# Nanobody mutations against a Nocardia MoaD/ThiS family protein

Target, a MoaD/ThiS family protein from Nocardia (possibly one domain of it): MHTVILPAALRVHADGIPKVQCPGSTLDDVISHLTRQYPGIGSRIISADNTIRRFVNIYVDDEDVRSLNGMSTPLQEGATIIILSAVAGG

Starting nanobody, numbered sequentially along the chain: QVQLQESGGGLVQAGGSLRLSCAASGTLSGLIGMGWYRQAPGKEREFVATIFSMGLTDYADSVKGRFTISRDNAKNTVYLQMNSLKPEDTAVYYCAVLLRTGRLRDYWGQGTQVTVSS

Computed backbone of the complex, before any changes:
Amino acid sequence: MHTVILPAALRVHADGIPKVQCPGSTLDDVISHLTRQYPGIGSRIISADNTIRRFVNIYVDDEDVRSLNGMSTPLQEGATIIILSAVAGG
Amino acid sequence: QVQLQESGGGLVQAGGSLRLSCAASGTLSGLIGMGWYRQAPGKEREFVATIFSMGLTDYADSVKGRFTISRDNAKNTVYLQMNSLKPEDTAVYYCAVLLRTGRLRDYWGQGTQVTVSS
Repeated sequence: MHTVILPAALRVHADGIPKVQCPGSTLDDVISHLTRQYPGIGSRIISADNTIRRFVNIYVDDEDVRSLNGMSTPLQEGATIIILSAVAGG
Repeated sequence: QVQLQESGGGLVQAGGSLRLSCAASGTLSGLIGMGWYRQAPGKEREFVATIFSMGLTDYADSVKGRFTISRDNAKNTVYLQMNSLKPEDTAVYYCAVLLRTGRLRDYWGQGTQVTVSS
């Protein structure tokens, strides 16, 4: 089981909760589980071609998955996955 | 066994600034981040901002550009700089810690009142 931390922009699609426990061996498995549990979330994280959307950043144990294996990034037991929206402006 | 102590609230005129502080102590195993929530009278608690252990931040849309969250890792202290305050920012502001395990509600401070007058 892994801990997925949701950004504020996605919490409306997850009943307002800030974190979710998800199983999986890779990031792809975790995102698939998250999408089944909260159907509105998947399309806001990944594009139709199964790539991470341009303004979304995902960190596994504090490392940007784009510097790892992207959606295929392997997960150690009990990983922490942080999803952030890189929204311009502030 | 987490203790949170908020400070820095008060009365301020619209357009003014305040800086909130929150010191965390106790057992912080699995700390992912620290942040702020607020609750106005008659309303549900709402998210304000989080700063993660790696330094990344997340803000509610209603405060982006006006509020800045920062931290002092050596003291497990988080700060919320609130600028351009509006009457609608009036609320009790609660510090919270985000741990890998446990519930968010189990790690709240007592709160500090912020009142913004016109």

All structures and outcomes here are computed predictions of the binding interface, not measurements.

## Step 1: S53R/R100N

Binder S53, in CDR2, has no consistent target contact. R100, in CDR3, hydrogen-bonds to target K19, T80 and the G78 backbone. In the presence of S53R/R100N, predicted binding appears enhanced, and this becomes the incumbent.

R53 forms a salt bridge with target loop residue D62, while the shorter N100 bonds to target T3, T80 and the G78 backbone. The new charge pair plausibly helps, though neither mutation is isolated.

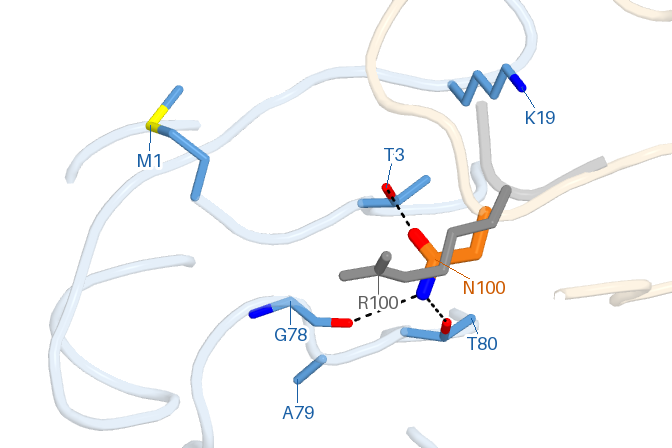
R100N near target T3, K19, G78 and T80, with the old side chain gray, the new one orange and target residues blue. Dashes in these pictures mark polar contacts in a single prediction; the text follows the consensus of the predictions, so the two can differ.

## Step 2: L98D/R103Q/R105P

In CDR3, L98 rests against target I5 and K19, R103 grazes K19, and R105 has no regular partner. The L98D/R103Q/R105P mutant shows greatly enhanced predicted binding and takes over as incumbent.

The pose shifts. D98 forms a salt bridge with target K19, Q103 lies against P18 and K19 and bonds to the latter's backbone, and N100 and G102 also bond to K19. P105 makes no contact, and binder I32 leaves target I5. Adding an acid and removing arginines probably suits the positive lysine.

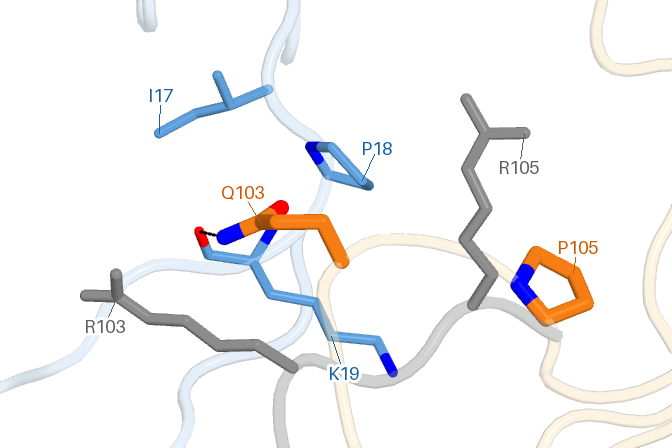
R103Q and R105P with target I17, P18 and K19, the old binder overlaid on the new pose.

## Step 3: F52I/L56Y/D98E

In CDR2, F52 covers target strand residues I5, I82 and L84, and L56 meets target Y59 and L84. D98 pairs with target K19. For the F52I/L56Y/D98E variant, the predicted strength of binding shrinks sharply, and the incumbent stays.

No reliable pose emerges. Losing a flat ring, adding bulk at 56 or lengthening the acid could each spoil the fit.

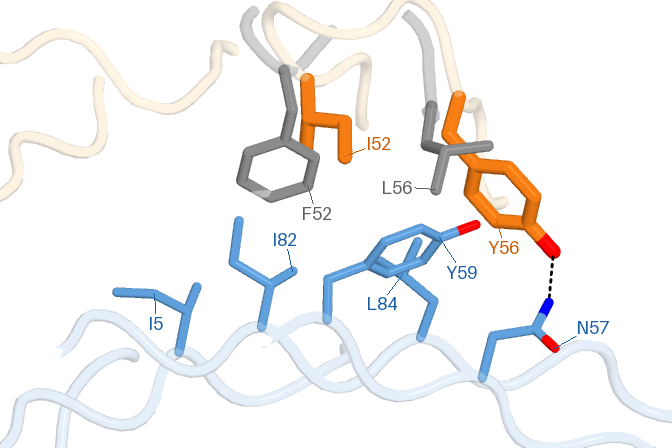
L56Y and F52I near target I5, Y59, I82 and L84.

## Step 4: R53K/L56I/D58R

R53 pairs with target D62, and L56 touches target Y59 and L84. D58, also in CDR2, contacts target P7 and L84 and bonds to the A8 backbone. With R53K/L56I/D58R, modelled binding appears greatly diminished, so the mutations are dropped.

The complex cannot be placed with confidence. D58R is a reasonable suspect, since arginine cannot replace aspartate as an acceptor for a backbone NH.

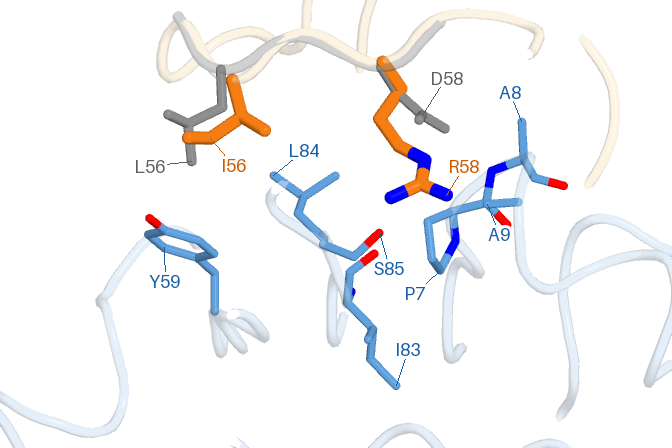
D58R and L56I near target P7, A8, Y59 and L84, overlaid on the earlier pose.

## Step 5: M54K/N100R/G102S

CDR2 residue M54 lies against target Y59 and D62. N100 bonds to target K19 and T80, and the G102 backbone to K19. Mutant M54K/N100R/G102S has much weaker predicted binding, leaving the incumbent in place.

K54 keeps D62 but loses target Y59. R100 gains a salt bridge with target D61 and S102 retains the backbone bond, yet Q103 loses its hold on P18 and the K19 backbone. The added charge pair apparently cannot offset these losses.

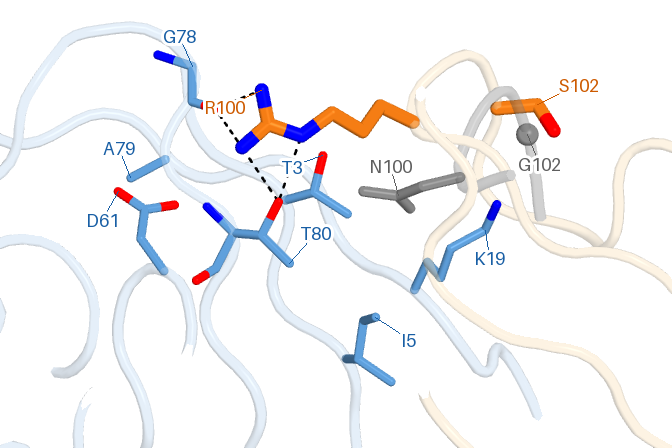
N100R and G102S near target K19, D61, G78 and T80.

## Step 6: M54Y/L56V/D98E

M54 and L56 share target Y59, and D98 pairs with target K19. For this variant, the computed strength of binding falls steeply, and the incumbent holds.

Without a dependable pose, the cause is unclear. Tyrosine may be too rigid to replace methionine, or glutamate may misplace the charge.

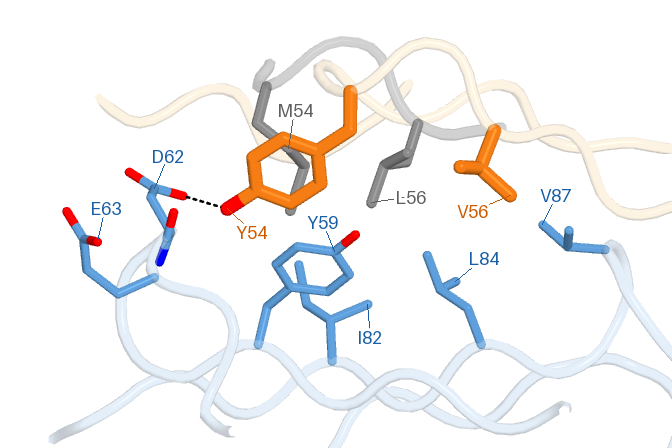
M54Y and L56V near target Y59, D62 and L84.

## Step 7: M54S/D98Q/N100Q

M54 contacts target Y59 and D62, while D98 and N100 both engage target K19. In the presence of M54S/D98Q/N100Q, predicted binding appears far weaker, and the set is discarded.

The pose is uncertain. Glutamine at 98 cannot form a salt bridge and serine offers little nonpolar surface, so both loops may lose their grip.

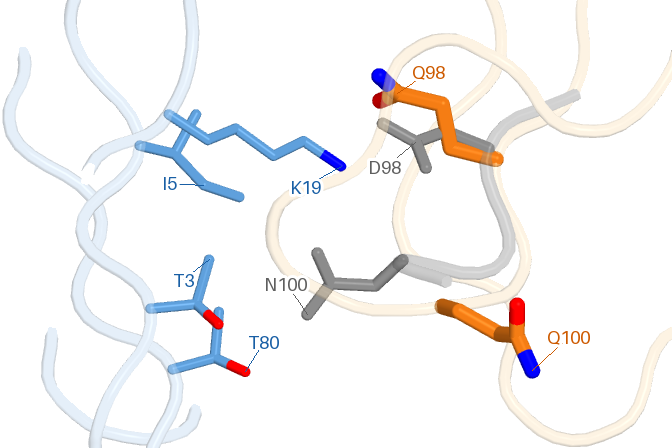
N100Q and D98Q near target T3, K19 and T80, overlaid on the earlier pose.

## Step 8: D98W/N100V

D98 supplies the charge opposite target K19, and N100 bonds to K19 and T80. The D98W/N100V mutant has greatly diminished predicted binding and is not kept.

No credible complex results. Neither hydrophobic side chain can accept the lysine's hydrogen bonds, which likely leaves its charge unsatisfied.

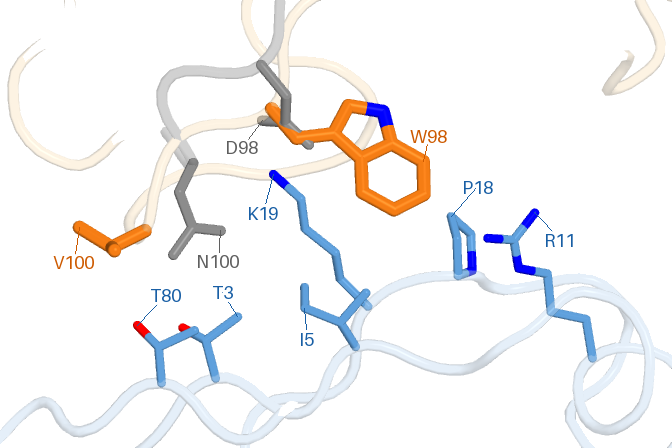
N100V and D98W near target T3, K19 and T80.

## Step 9: R53S/N100R

These mutations restore the starting residues where R53 pairs with target D62 and N100 bonds to target K19 and T80. For R53S/N100R, the expected strength of binding shrinks markedly, so the incumbent remains.

S53 loses D62, R100 bonds through its backbone to target T3, and Q103 again slips from P18 and the K19 backbone. Both N100R variants show that slip, suggesting arginine here disturbs CDR3.

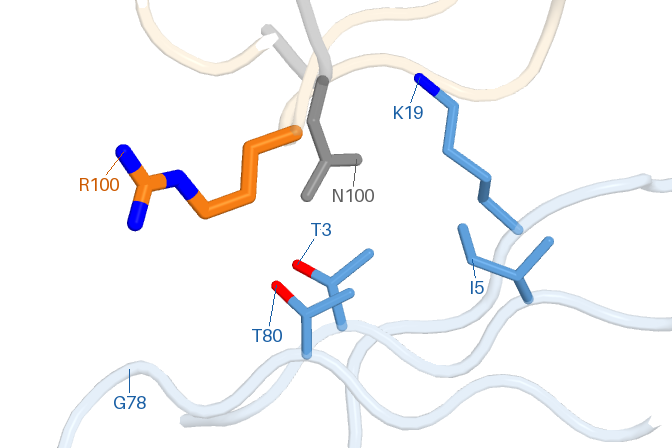
N100R near target T3, K19 and T80.

## Step 10: F52H/Y59V

F52 spans target I5, I82 and L84, while the binder's own Y59, in CDR2, only brushes target A8. With F52H/Y59V, predicted binding appears strongly diminished, and neither mutation carries forward.

H52 retains only I82, and V59 has no lasting contact. A smaller, more polar ring probably covers this hydrophobic patch poorly, although Y59V may contribute.

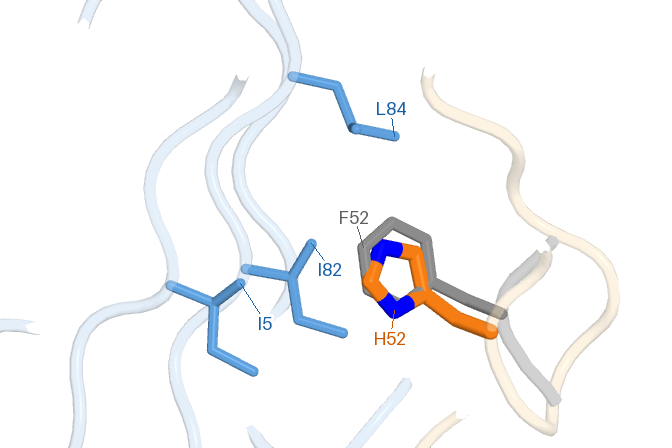
F52H beside target I5, I82 and L84.

## Step 11: F52Y/L56V/L104V

F52 sits on target I5, I82 and L84, and L56 on target Y59 and L84. L104, in CDR3, makes no sustained contact. Mutant F52Y/L56V/L104V shows enhanced predicted binding and becomes the incumbent.

Y52 keeps I5 and I82, V56 keeps both of leucine's partners, and V104 stays off the target. The contacts do not explain the gain. Valine is evidently tolerated at 56, which points toward M54Y or D98E in step 6.

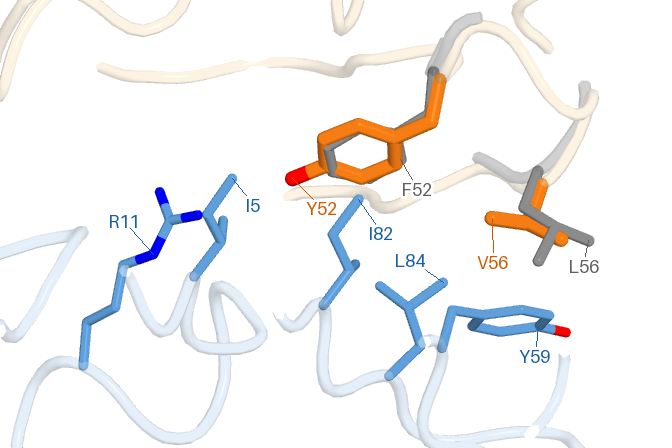
F52Y and L56V near target I5, Y59, I82 and L84.

## Step 12: Y52A/T57Y/G102T

Y52 covers target I5 and I82, T57 in CDR2 skims target L84, and the G102 backbone bonds to target K19. For this variant, modelled binding strength drops heavily, and the incumbent stands.

The binder finds no convincing position. Alanine would leave the hydrophobic patch uncovered, and threonine may restrict a turn that glycine allows.

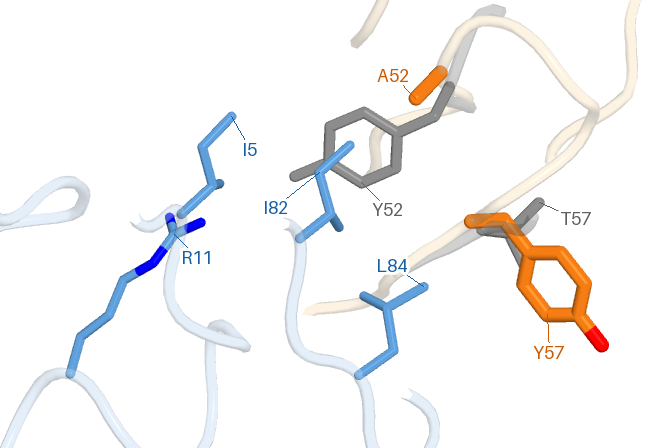
Y52A and T57Y near target I5, I82 and L84, overlaid on the earlier pose.

## Step 13: M54Y/D58F/N100Q

M54 now touches target Y59, D62 and I82. D58 bonds to the target A8 backbone, and N100 to target K19 and T80. In the presence of M54Y/D58F/N100Q, predicted binding appears greatly reduced, so the set is rejected.

No trustworthy pose is found. Phenylalanine cannot make aspartate's hydrogen bond, but both other mutations also appeared in earlier setbacks.

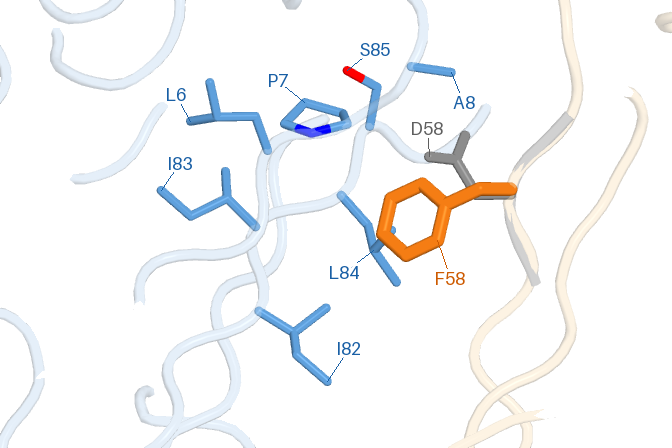
D58F near target P7, A8 and L84, overlaid on the earlier pose.

## Step 14: Y52R/M54L/D98E

Y52 and M54 share target I82, and D98 pairs with target K19. The mutant's predicted binding is much diminished, and the incumbent is retained.

The placement is unreliable. Arginine would bring charge onto a hydrophobic surface. Every D98E variant fares badly, hinting that the acid's length matters, but it is never tested alone.

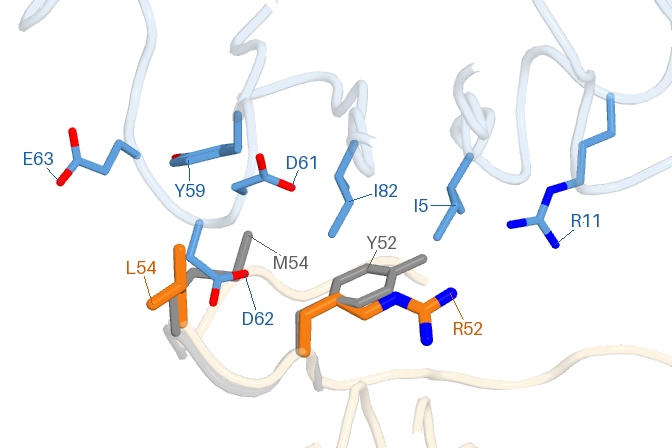
Y52R and M54L near target I5, Y59, D62 and I82, overlaid on the earlier pose.

## Step 15: Y52V/R53P

Y52 rests on target I5 and I82, and neighboring R53 pairs with target D62. For Y52V/R53P, the predicted strength of binding shrinks severely, and the incumbent continues.

The modelled arrangement is doubtful. The ring and the charge disappear together, and proline may also distort CDR2.

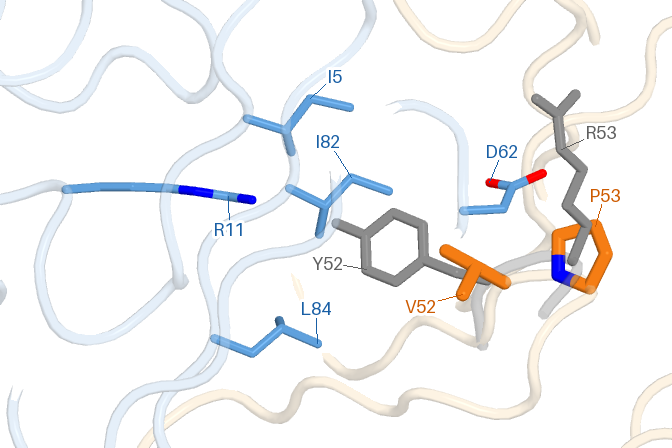
Y52V and R53P near target I5, D62 and I82, overlaid on the earlier pose.

## Step 16: R53N/G102R/Q103V

R53 pairs with target D62, G102 and Q103 bond to target K19, and Q103 also touches P18. With R53N/G102R/Q103V, computed binding appears far poorer, and the mutations are set aside.

N53 and V103 only graze their partners, R102 has none, and N100 loses its bonds to K19 and T80. Binder I32 gains target T80 and Y52 gains L84, but this packing seemingly cannot replace the polar network.

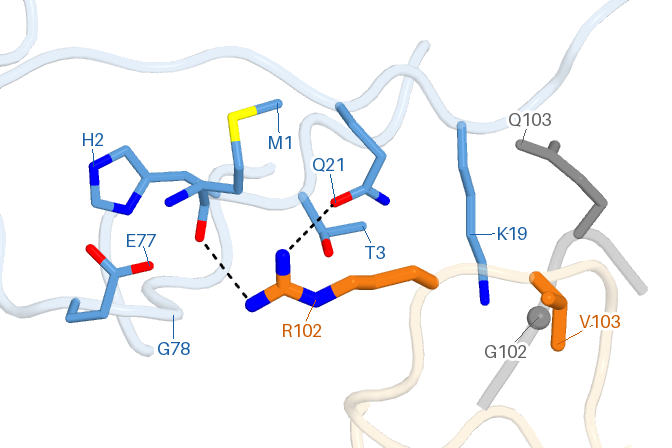
Q103V and G102R near target T3, K19 and G78.

## Step 17: Y52F/M54S/N100M

Y52 contacts target I5 and I82, M54 contacts target Y59, D62 and I82, and N100 bonds to target K19 and T80. Mutant Y52F/M54S/N100M has greatly diminished predicted binding, so the incumbent is unchanged.

No well-defined pose forms. Phenylalanine served at 52 in earlier incumbents, making lost packing at 54 or lost hydrogen bonds at 100 likelier causes.

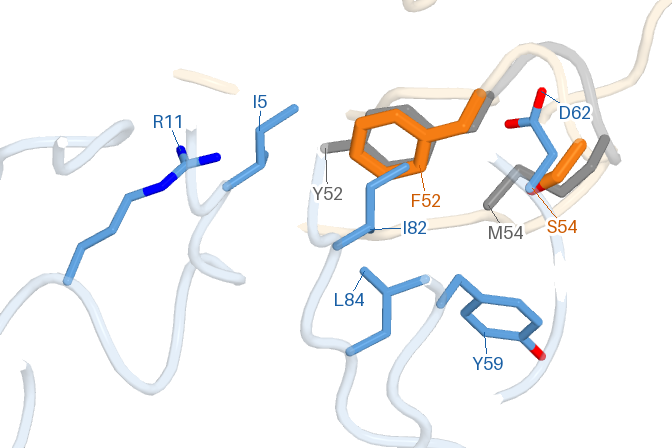
Y52F and M54S near target I5, Y59, D62 and I82.

## The resulting design

The best design comes from step 11 and carries F52Y/S53R/L56V/L98D/R100N/R103Q/L104V/R105P. Its modelled interface is confident, and its predicted binding is far better than the starting nanobody's.

Final sequence: QVQLQESGGGLVQAGGSLRLSCAASGTLSGLIGMGWYRQAPGKEREFVATIYRMGVTDYADSVKGRFTISRDNAKNTVYLQMNSLKPEDTAVYYCAVDLNTGQVPDYWGQGTQVTVSS

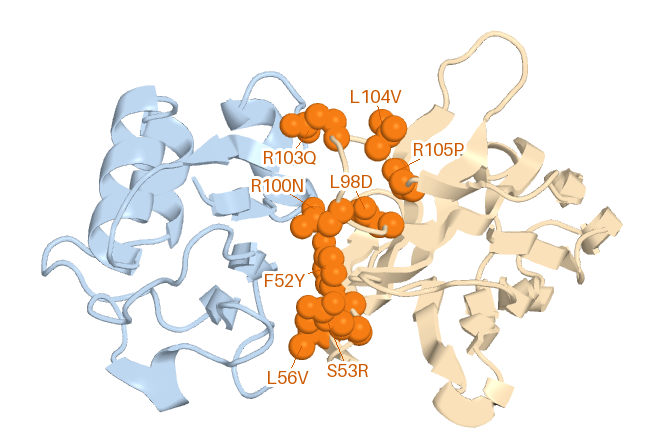
The final complex, with the target pale blue, the binder pale orange and side chains that differ from the start as orange spheres.

## What this target wants

The predictions favor nonpolar cover from CDR2 over target I5, Y59, I82 and L84: tyrosine or phenylalanine at binder position 52, methionine at 54, and valine or leucine at 56. Alongside, they favor R53 opposite target D62 and D58 bonding to the backbone of helix residue A8, which framework F47 also touches.

In CDR3, they favor polar partners around target K19: D98 for the salt bridge, N100 also reaching target T80, G102 for a backbone bond, and Q103 beside target P18.

They disfavor small, charged or aliphatic replacements at 52, bulky residues at 58, loss of R53 or M54, and longer or hydrophobic side chains at 98 and 100. Because mutations always came in groups, these preferences are inferences from combinations.